Client: One arginine on a helix of my target, a (2Fe-2S)-binding protein, meets several residues of my nanobody's CDR3. The target sequence is: MKKIEFELNGKDVAIEVEPGELLLDVLRERFRLTGTKRGCEVGECGACTVLLDGEPTTSCLLLAELVDGKSVTTIEALSSGTELHPVQQAFVEEGAVQCGFCTPGMILSALALLRKNPYPSREEIKRGLSGNFCRCGAYEHIIRAVQKAGRVMAENKVSSR

The starting nanobody is: QVQLVESGGSLVQPGGSLRLSCAASGRTFSYYAMGWFRQAPGKEREFVAAINWNGGSTNYADSAKGRFTLSRDNTKNTVYLQMNSLKPDDTAVYYCAASALPIPRRREEFYDYWGQGTQVTVSS

Structure prediction before any mutation:
């Protein structure tokens, strides 16, 4: 057992982990943060995407002991009462949420992209989300949602709901 | 032109109180996490407090817990840091910062926009 300490969704946490224990399992089973989805578990689908130090990372392949001293952000961090974050709202408004399985990973990847570039081109969005696979075929809707969210977050206006 | 402008820095006596404000212009930061950092002479800039995009979650440095309160008014595009029970060790330039990652983060590399700072001096 190894004690690790890290920032999880803005809070300092400490936990003992076994060698080989994966971050996906720690998040889901120990912290009860089930918004991070199990998918292929071999790094191909991106359903398990979290932000590690602000960057999209597949949690199903990351040893939990390696997050010691780092920051992890999951989709639950966007929850704040009944209010949706602009990225979540844009996904809903543009019809980018269908089965919902890929959505948490897509939203986190979109946040990371929009932090670096609030006005991404279609091609930049494709590259920024290339680690996230959507079987439901919502790709065009996702591109529109990301562009809408970027505009809303960057402009001096309150978005409509 | 995006700007964060801190105000409210002053000279106060130990045990006193002070309220810092950070007003944003040129862009709304209603969907951004906002933070306060400080830098004492000869020291590295350190985290003080941060608040998530809509005010529902806050994060405080150990040195600030119980004495400082961070709040935000998104209709005024402004965040406030209420500082109570001030100590000489709180003397520093206080900086406001904003991050497009919407949760309260402790590391300064996650903050994309910075103000120019306001001086707080605690001395008798």
């Amino acid at each position: 057992m190894k004690k690790i300490e890290f920032e999880l969704n803005g809070k300092d946490v400490a936990i003992e982990v076994e060698p080989g224990e994966l971050l996906l399992d720690v998040l889901r089973e120990r912290f009860r943060l089930t918004g991070t989805k199990r998918g292929c578990e071999v790094g191909e689908c991106g359903a398990c995407t979290v932000l590690l130090d602000g960057e999209p990372t597949t949690s199903c392949l990351l040893l939990a002991e390696l997050v010691d001293g780092k920051s992890v952000t999951t989709i639950e961090a966007l929850s704040s009462g009944t209010e949706l974050h602009p990225v979540q709202q844009a996904f809903v408004e543009e019809g980018a949420v269908q089965c919902g399985f890929c959505t948490p990973g897509m939203i986190l990847s979109a946040l990371a992209l929009l932090r670096k570039n609030p006005y991404p081109s279609r091609e930049e969005i494709k590259r920024g989300l290339s680690g996230n696979f959507c079987r439901c075929g919502a790709y065009e809707h996702i591109i529109r949602a990301v562009q809408k969210a970027g505009r809303v977050m960057a402009e001096n206006k309150v978005s409509s709901r | 032109q995006v700007q964060l402008v801190e105000s409210g820095g002053s000279l106060v006596q130990p045990g006193g109180s002070l309220r810092l404000s950070c007003a944003a212009s040129g862009r709304t930061f209603s969907y951004y996490a906002m933070g306060w950092f400080r830098q004492a002479p000869g020291k590295e800039r350190e985290f003080v407090a941060a608040i998530n995009w809509n005010g529902g979650s806050t994060n405080y440095a150990d040195s600030a817990k119980g004495r400082f309160t961070l709040s935000r008014d998104n209709t005024k595009n402004t965040v406030y840091l209420q500082m109570n029970s001030l100590k000489p060790d709180d003397t520093a330039v206080y900086y406001c910062a904003a991050s497009a990652l919407p949760i309260p983060r402790r590391r300064e590399e996650f903050y994309d926009y910075w103000g120019q700072g306001t001086q707080v001096t605690v001395s008798s």

Consultant: That is the target's Arg115, numbering sequentially along each chain rather than by an antibody scheme. The structures and binding effects here are computed estimates, presumably reasonable, but not measurements.

Client: If Y32L and R106Y were made, would binding suffer?

Consultant: Yes, it is predicted to. Tyr32 in CDR1 lies against the target's Met153 and hydrogen-bonds to its backbone, while leucine makes no lasting contact. In CDR3, Tyr106 rests against the target's Glu7 but gives up arginine's salt bridge to Asp12. Either loss could matter, and the starting design remains the baseline.

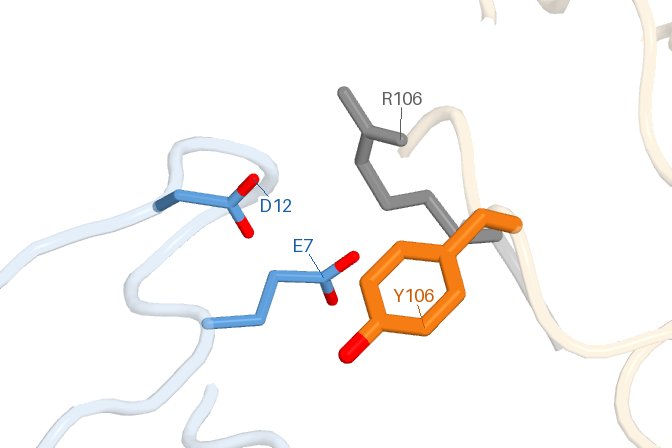
R106Y near the target's Glu7 and Asp12, with the old side chain gray, the new one orange and target residues blue. The close-ups each come from a single predicted structure, whose polar contacts are dashed; the description keeps to bonds found in a majority of the models.

Client: What happens with S57Y?

Consultant: Predicted binding stays level. Ser57 in CDR2 has no steady partner, and tyrosine reaches the target's Lys11. Some CDR1 packing disappears, perhaps offsetting that gain, so serine stays.

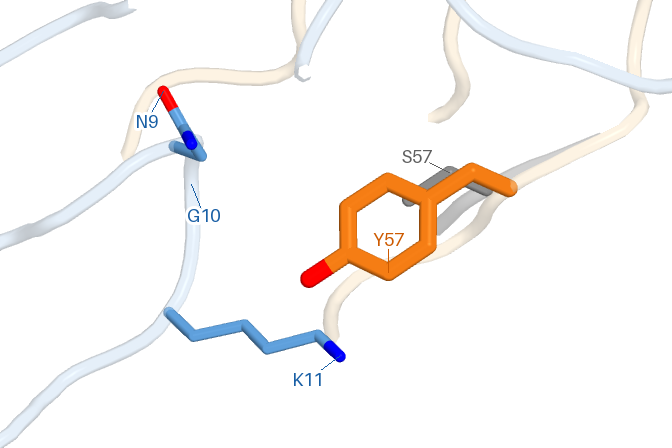
S57Y with the target's Asn9, Gly10 and Lys11.

Client: How do R27S and F110Y change affinity?

Consultant: They are expected to lower it sharply. Arg27 in CDR1 normally touches the target's Ala154, and Phe110 in CDR3 lies against its Asp53. The variant cannot be placed reliably on the target, so contacts cannot explain the drop. Neither replacement is kept.

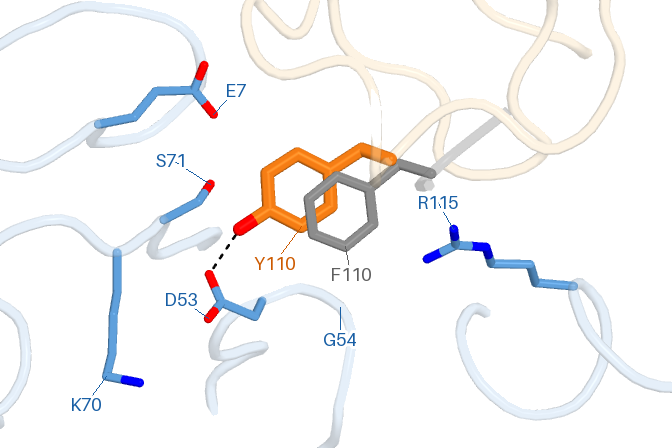
F110Y with the target's Asp53, Gly54, Ser71 and Arg115.

Client: Is the S99T variant worse than the baseline?

Consultant: Yes, it is modelled as worse. Ser99 in CDR3 has no steady target contact, and threonine only grazes Arg115. Elsewhere, the binder's Phe110 gains a backbone hydrogen bond to Arg115, while its Asn54 loses one to the target's Ser80 backbone. The added methyl may shift the loops, and serine stays.

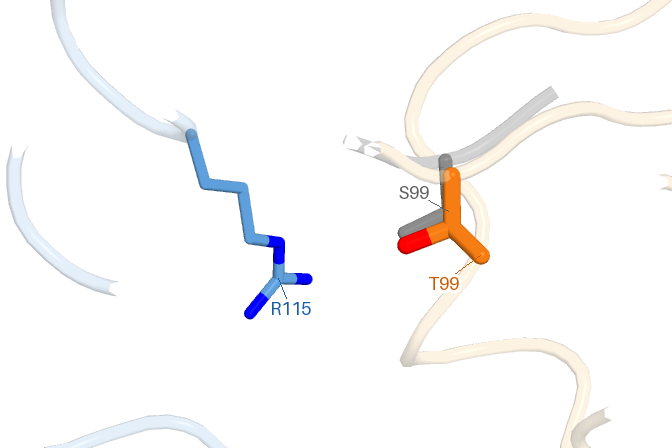
S99T beside the target's Arg115.

Client: Would binding suffer with L101Y and Y111F?

Consultant: Yes, heavily, the predictions say. In CDR3, Leu101 sits against the target's Arg115, and Tyr111 just brushes it. No trustworthy binding arrangement emerges for the variant. Extra bulk at 101 or the missing hydroxyl at 111 might be responsible, and both are dropped.

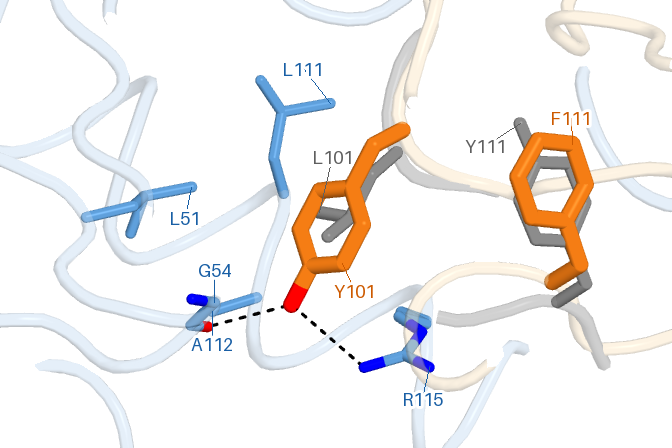
L101Y and Y111F with the target's Leu51, Gly54, Leu111 and Arg115.

Client: What happens when the binder carries W53S and P102L?

Consultant: Predicted binding deteriorates greatly, so the baseline stands. Trp53 in CDR2 covers the target's Glu83, Leu84 and His85, while Pro102 in CDR3 nestles against its Leu78, His85 and Leu111. The variant's position is too uncertain to read. Losing a broad ring and a backbone restraint together could plausibly undo this patch.

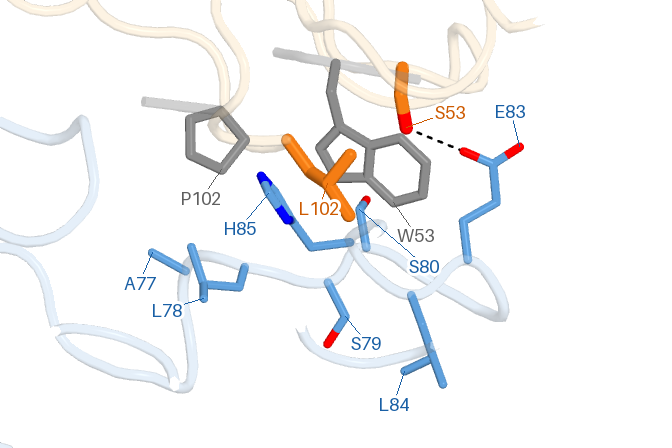
W53S and P102L with the target's Leu78, Glu83, Leu84 and His85.

Client: How do T28V and Y31R affect affinity?

Consultant: Computed affinity falls steeply, and both are discarded. In CDR1, Thr28 touches the target's Asn156 and bonds to it through the backbone, while Tyr31 lies against Pro86, Val152 and Met153. Arginine may suit that nonpolar patch poorly, but there is no dependable model of the complex, and the replacements are not separated.

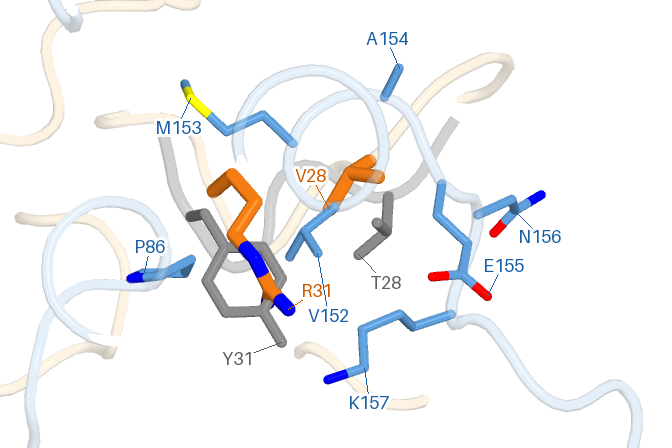
T28V and Y31R with the target's Pro86, Val152, Met153 and Asn156.

Client: Is I103V worse than the baseline?

Consultant: No, they are predicted to be comparable. Ile103 in CDR3 touches the target's Asn9, Thr73 and Ala77, and the shorter valine loses only Thr73 among these. Isoleucine's full reach seems dispensable, though the baseline is unchanged.

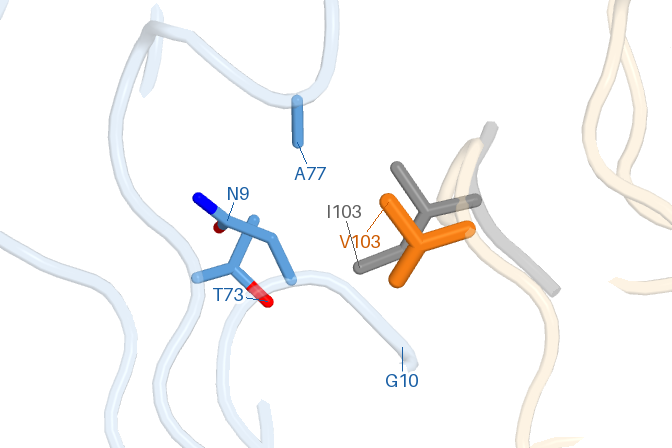
I103V with the target's Asn9, Thr73 and Ala77.

Client: If I103S and P104A were made, would binding suffer?

Consultant: No, predicted binding improves, and this becomes the baseline. Ser103 keeps only the contact with the target's Asn9, and alanine, like proline before it, skims Gly10. Meanwhile the binder's Trp53 gains a hydrogen bond to the target's Ala77 backbone and contact with Leu78. A smaller, more flexible CDR3 segment may let Trp53 settle closer, though neither replacement can be credited alone.

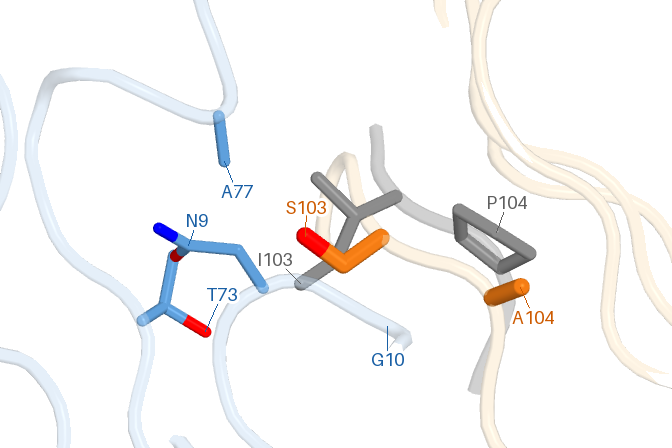
I103S and P104A with the target's Asn9, Gly10, Thr73 and Ala77.

Client: What happens on adding R105L?

Consultant: Modelled binding improves, so leucine joins the baseline. Arg105 in CDR3 hydrogen-bonds to the target's Ser71 and Thr73, whereas leucine lies against Glu7. The binder's Pro102 also gains contact with the target's Ala77, and its Asn59 bonds to the Gly10 backbone. Exposed hydrogen bonds compete with water, so trading them for a closer fit may pay.

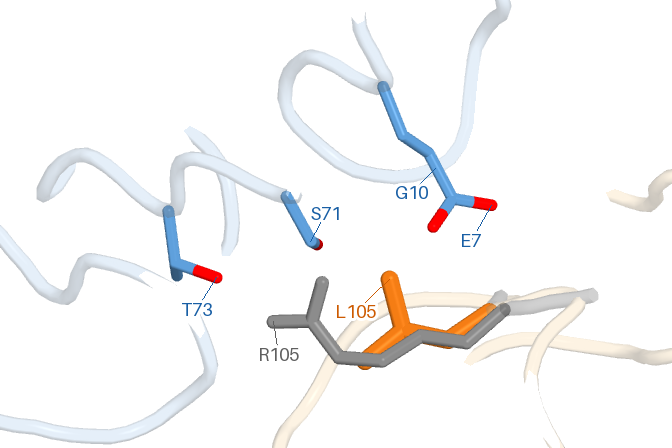
R105L with the target's Glu7, Gly10, Ser71 and Thr73.

Client: How does R106K change affinity?

Consultant: Predicted affinity hardly moves. Lysine preserves the salt bridge to the target's Asp12 and the backbone hydrogen bond to Glu7, losing only the packing against Asp12. Either positive side chain appears to serve, and arginine stays.

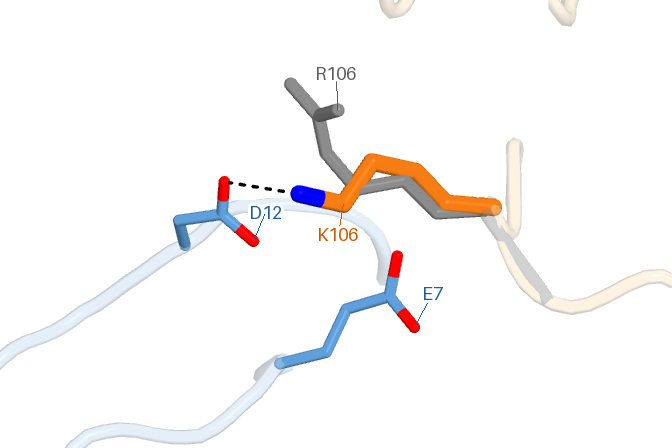
R106K with the target's Glu7 and Asp12.

Client: Is the L105M variant worse than the baseline?

Consultant: No, the two are expected to bind similarly. Methionine rests against the target's Glu7 as leucine does, suggesting that nonpolar bulk matters more than exact shape. Leucine is retained.

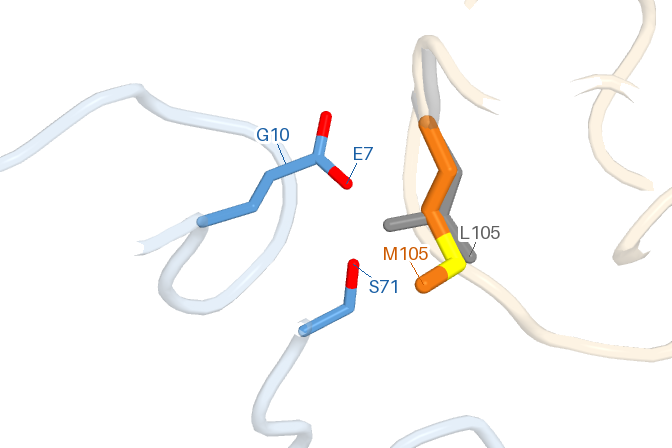
L105M with the target's Glu7, Gly10 and Ser71.

Client: Would binding suffer with S103V and A104R?

Consultant: Yes, severely, by the predictions, and neither is kept. Val103 adds the target's Ala77 to its Asn9 contact. Arg104, replacing a barely engaged alanine, bonds to the Asn9 backbone but brings positive charge near the target's Lys11. The binder's Trp53 also loses its bond to Ala77. Repulsion is a plausible cause, since valine was tolerated earlier, albeit with different neighbours.

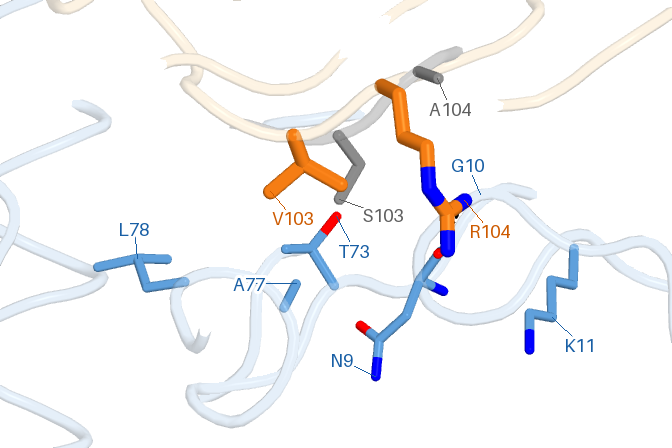
S103V and A104R with the target's Asn9, Lys11 and Ala77.

Client: What happens when the binder carries Y32L and P102F?

Consultant: Computed binding deteriorates sharply, and the baseline holds. Leu32 again abandons the target's Met153. Phe102 keeps proline's contacts with the target's Thr73, Ala77, Leu78 and Leu111 and adds Leu108, but the binder's Trp53 loses its Ala77 bond and Ser103 leaves Asn9. The larger ring may displace its neighbours, though its effect cannot be separated from leucine's.

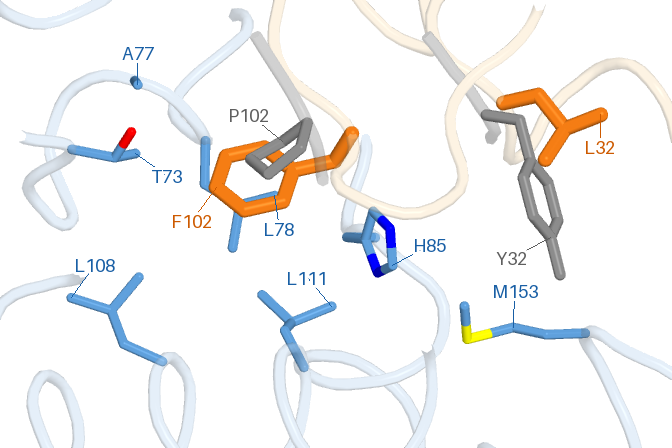
Y32L and P102F with the target's Ala77, Leu78, Leu108, Leu111 and Met153.

Client: How do Y32V and R107S change affinity?

Consultant: They are predicted to lower it greatly, so both are dropped. Val32 loses tyrosine's hold on the target's Met153, and Ser107 in CDR3 loses arginine's salt bridge to the target's Asp53. The binder's Glu109 now sits near Asp53, so an attraction may have given way to repulsion.

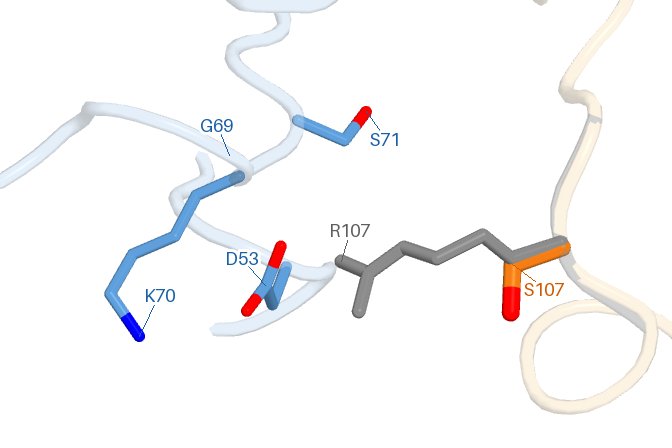
R107S with the target's Asp53, Gly69, Lys70 and Ser71.

Client: Is F110K worse than the baseline?

Consultant: Yes, far worse in the modelling, and phenylalanine stays. Its ring lies against the target's Asp53 and Ser71. Lysine forms a salt bridge with Asp53 but leaves Ser71, and the binder loses the Trp53 bond to Ala77, the Leu105 contact with Glu7 and the Glu109 backbone bond to Arg115. The ring may support the loop's shape in a way a charge pair cannot.

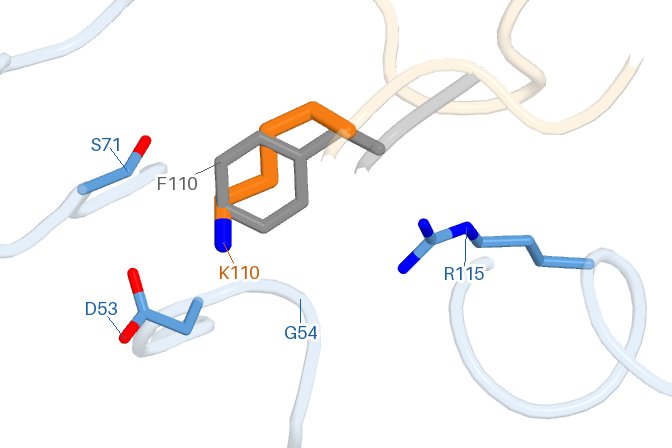
F110K with the target's Asp53, Ser71 and Arg115.

Client: If Y31F were made, would binding suffer?

Consultant: No, it is predicted to hold steady. Tyr31 now touches just the target's Pro86. Phenylalanine also reaches His85, Leu111 and Met153, and bonds to His85 through its backbone. The hydroxyl seems unnecessary, but the added contacts bring no clear gain, so tyrosine stays.

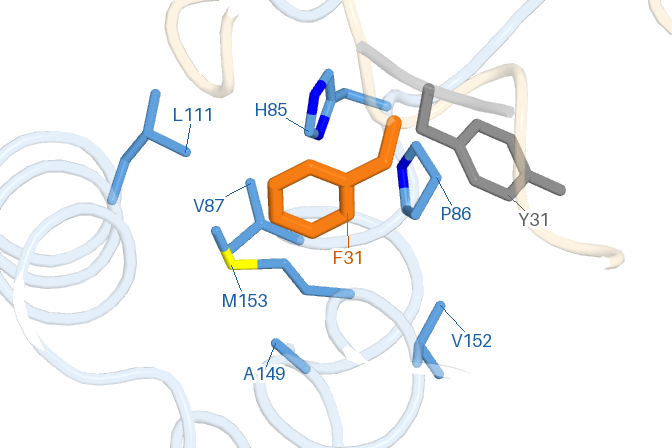
Y31F with the target's His85, Pro86, Leu111 and Met153.

Client: Which design is best across these rounds?

Consultant: The one carrying I103S, P104A and R105L. It is predicted to bind far better than the start, with a confidently modelled interface. Its sequence is: QVQLVESGGSLVQPGGSLRLSCAASGRTFSYYAMGWFRQAPGKEREFVAAINWNGGSTNYADSAKGRFTLSRDNTKNTVYLQMNSLKPDDTAVYYCAASALPSALRREEFYDYWGQGTQVTVSS

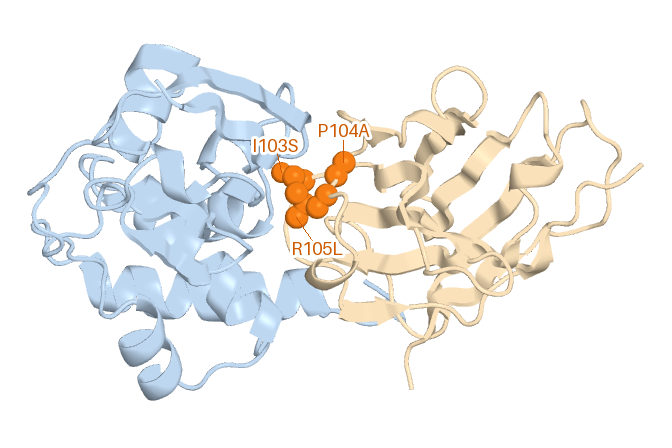
The whole final complex, with the target pale blue, the binder pale orange and the side chains that differ from the start as orange spheres.

Client: So what does this target want from a binder?

Consultant: The predictions favor Trp53 and a compact Pro102 over the target's surface around Ala77 and Leu78, with an aromatic ring at binder position 31 against Pro86 and Tyr32 bonding to Met153. The binder's Ala100, Leu101, Glu109 and Asp112 surround the target's Arg115, with Asp112 supplying the opposite charge. Positive side chains suit the acidic residues: arginine or lysine at 106 for the target's Asp12, and Arg107 for its Asp53. Support for several of these positions comes only from contacts or paired replacements.

Along the target's stretch from Glu7 to Gly10, the predictions favor small residues at binder positions 103 and 104 together, and leucine or methionine at 105. They argue against threonine at 99, lysine in place of Phe110 and, less certainly, aliphatic residues at 32, larger residues at 102 or positive charge at 104 near the target's Lys11. An added contact seems worthwhile only when the surrounding interface keeps its fit.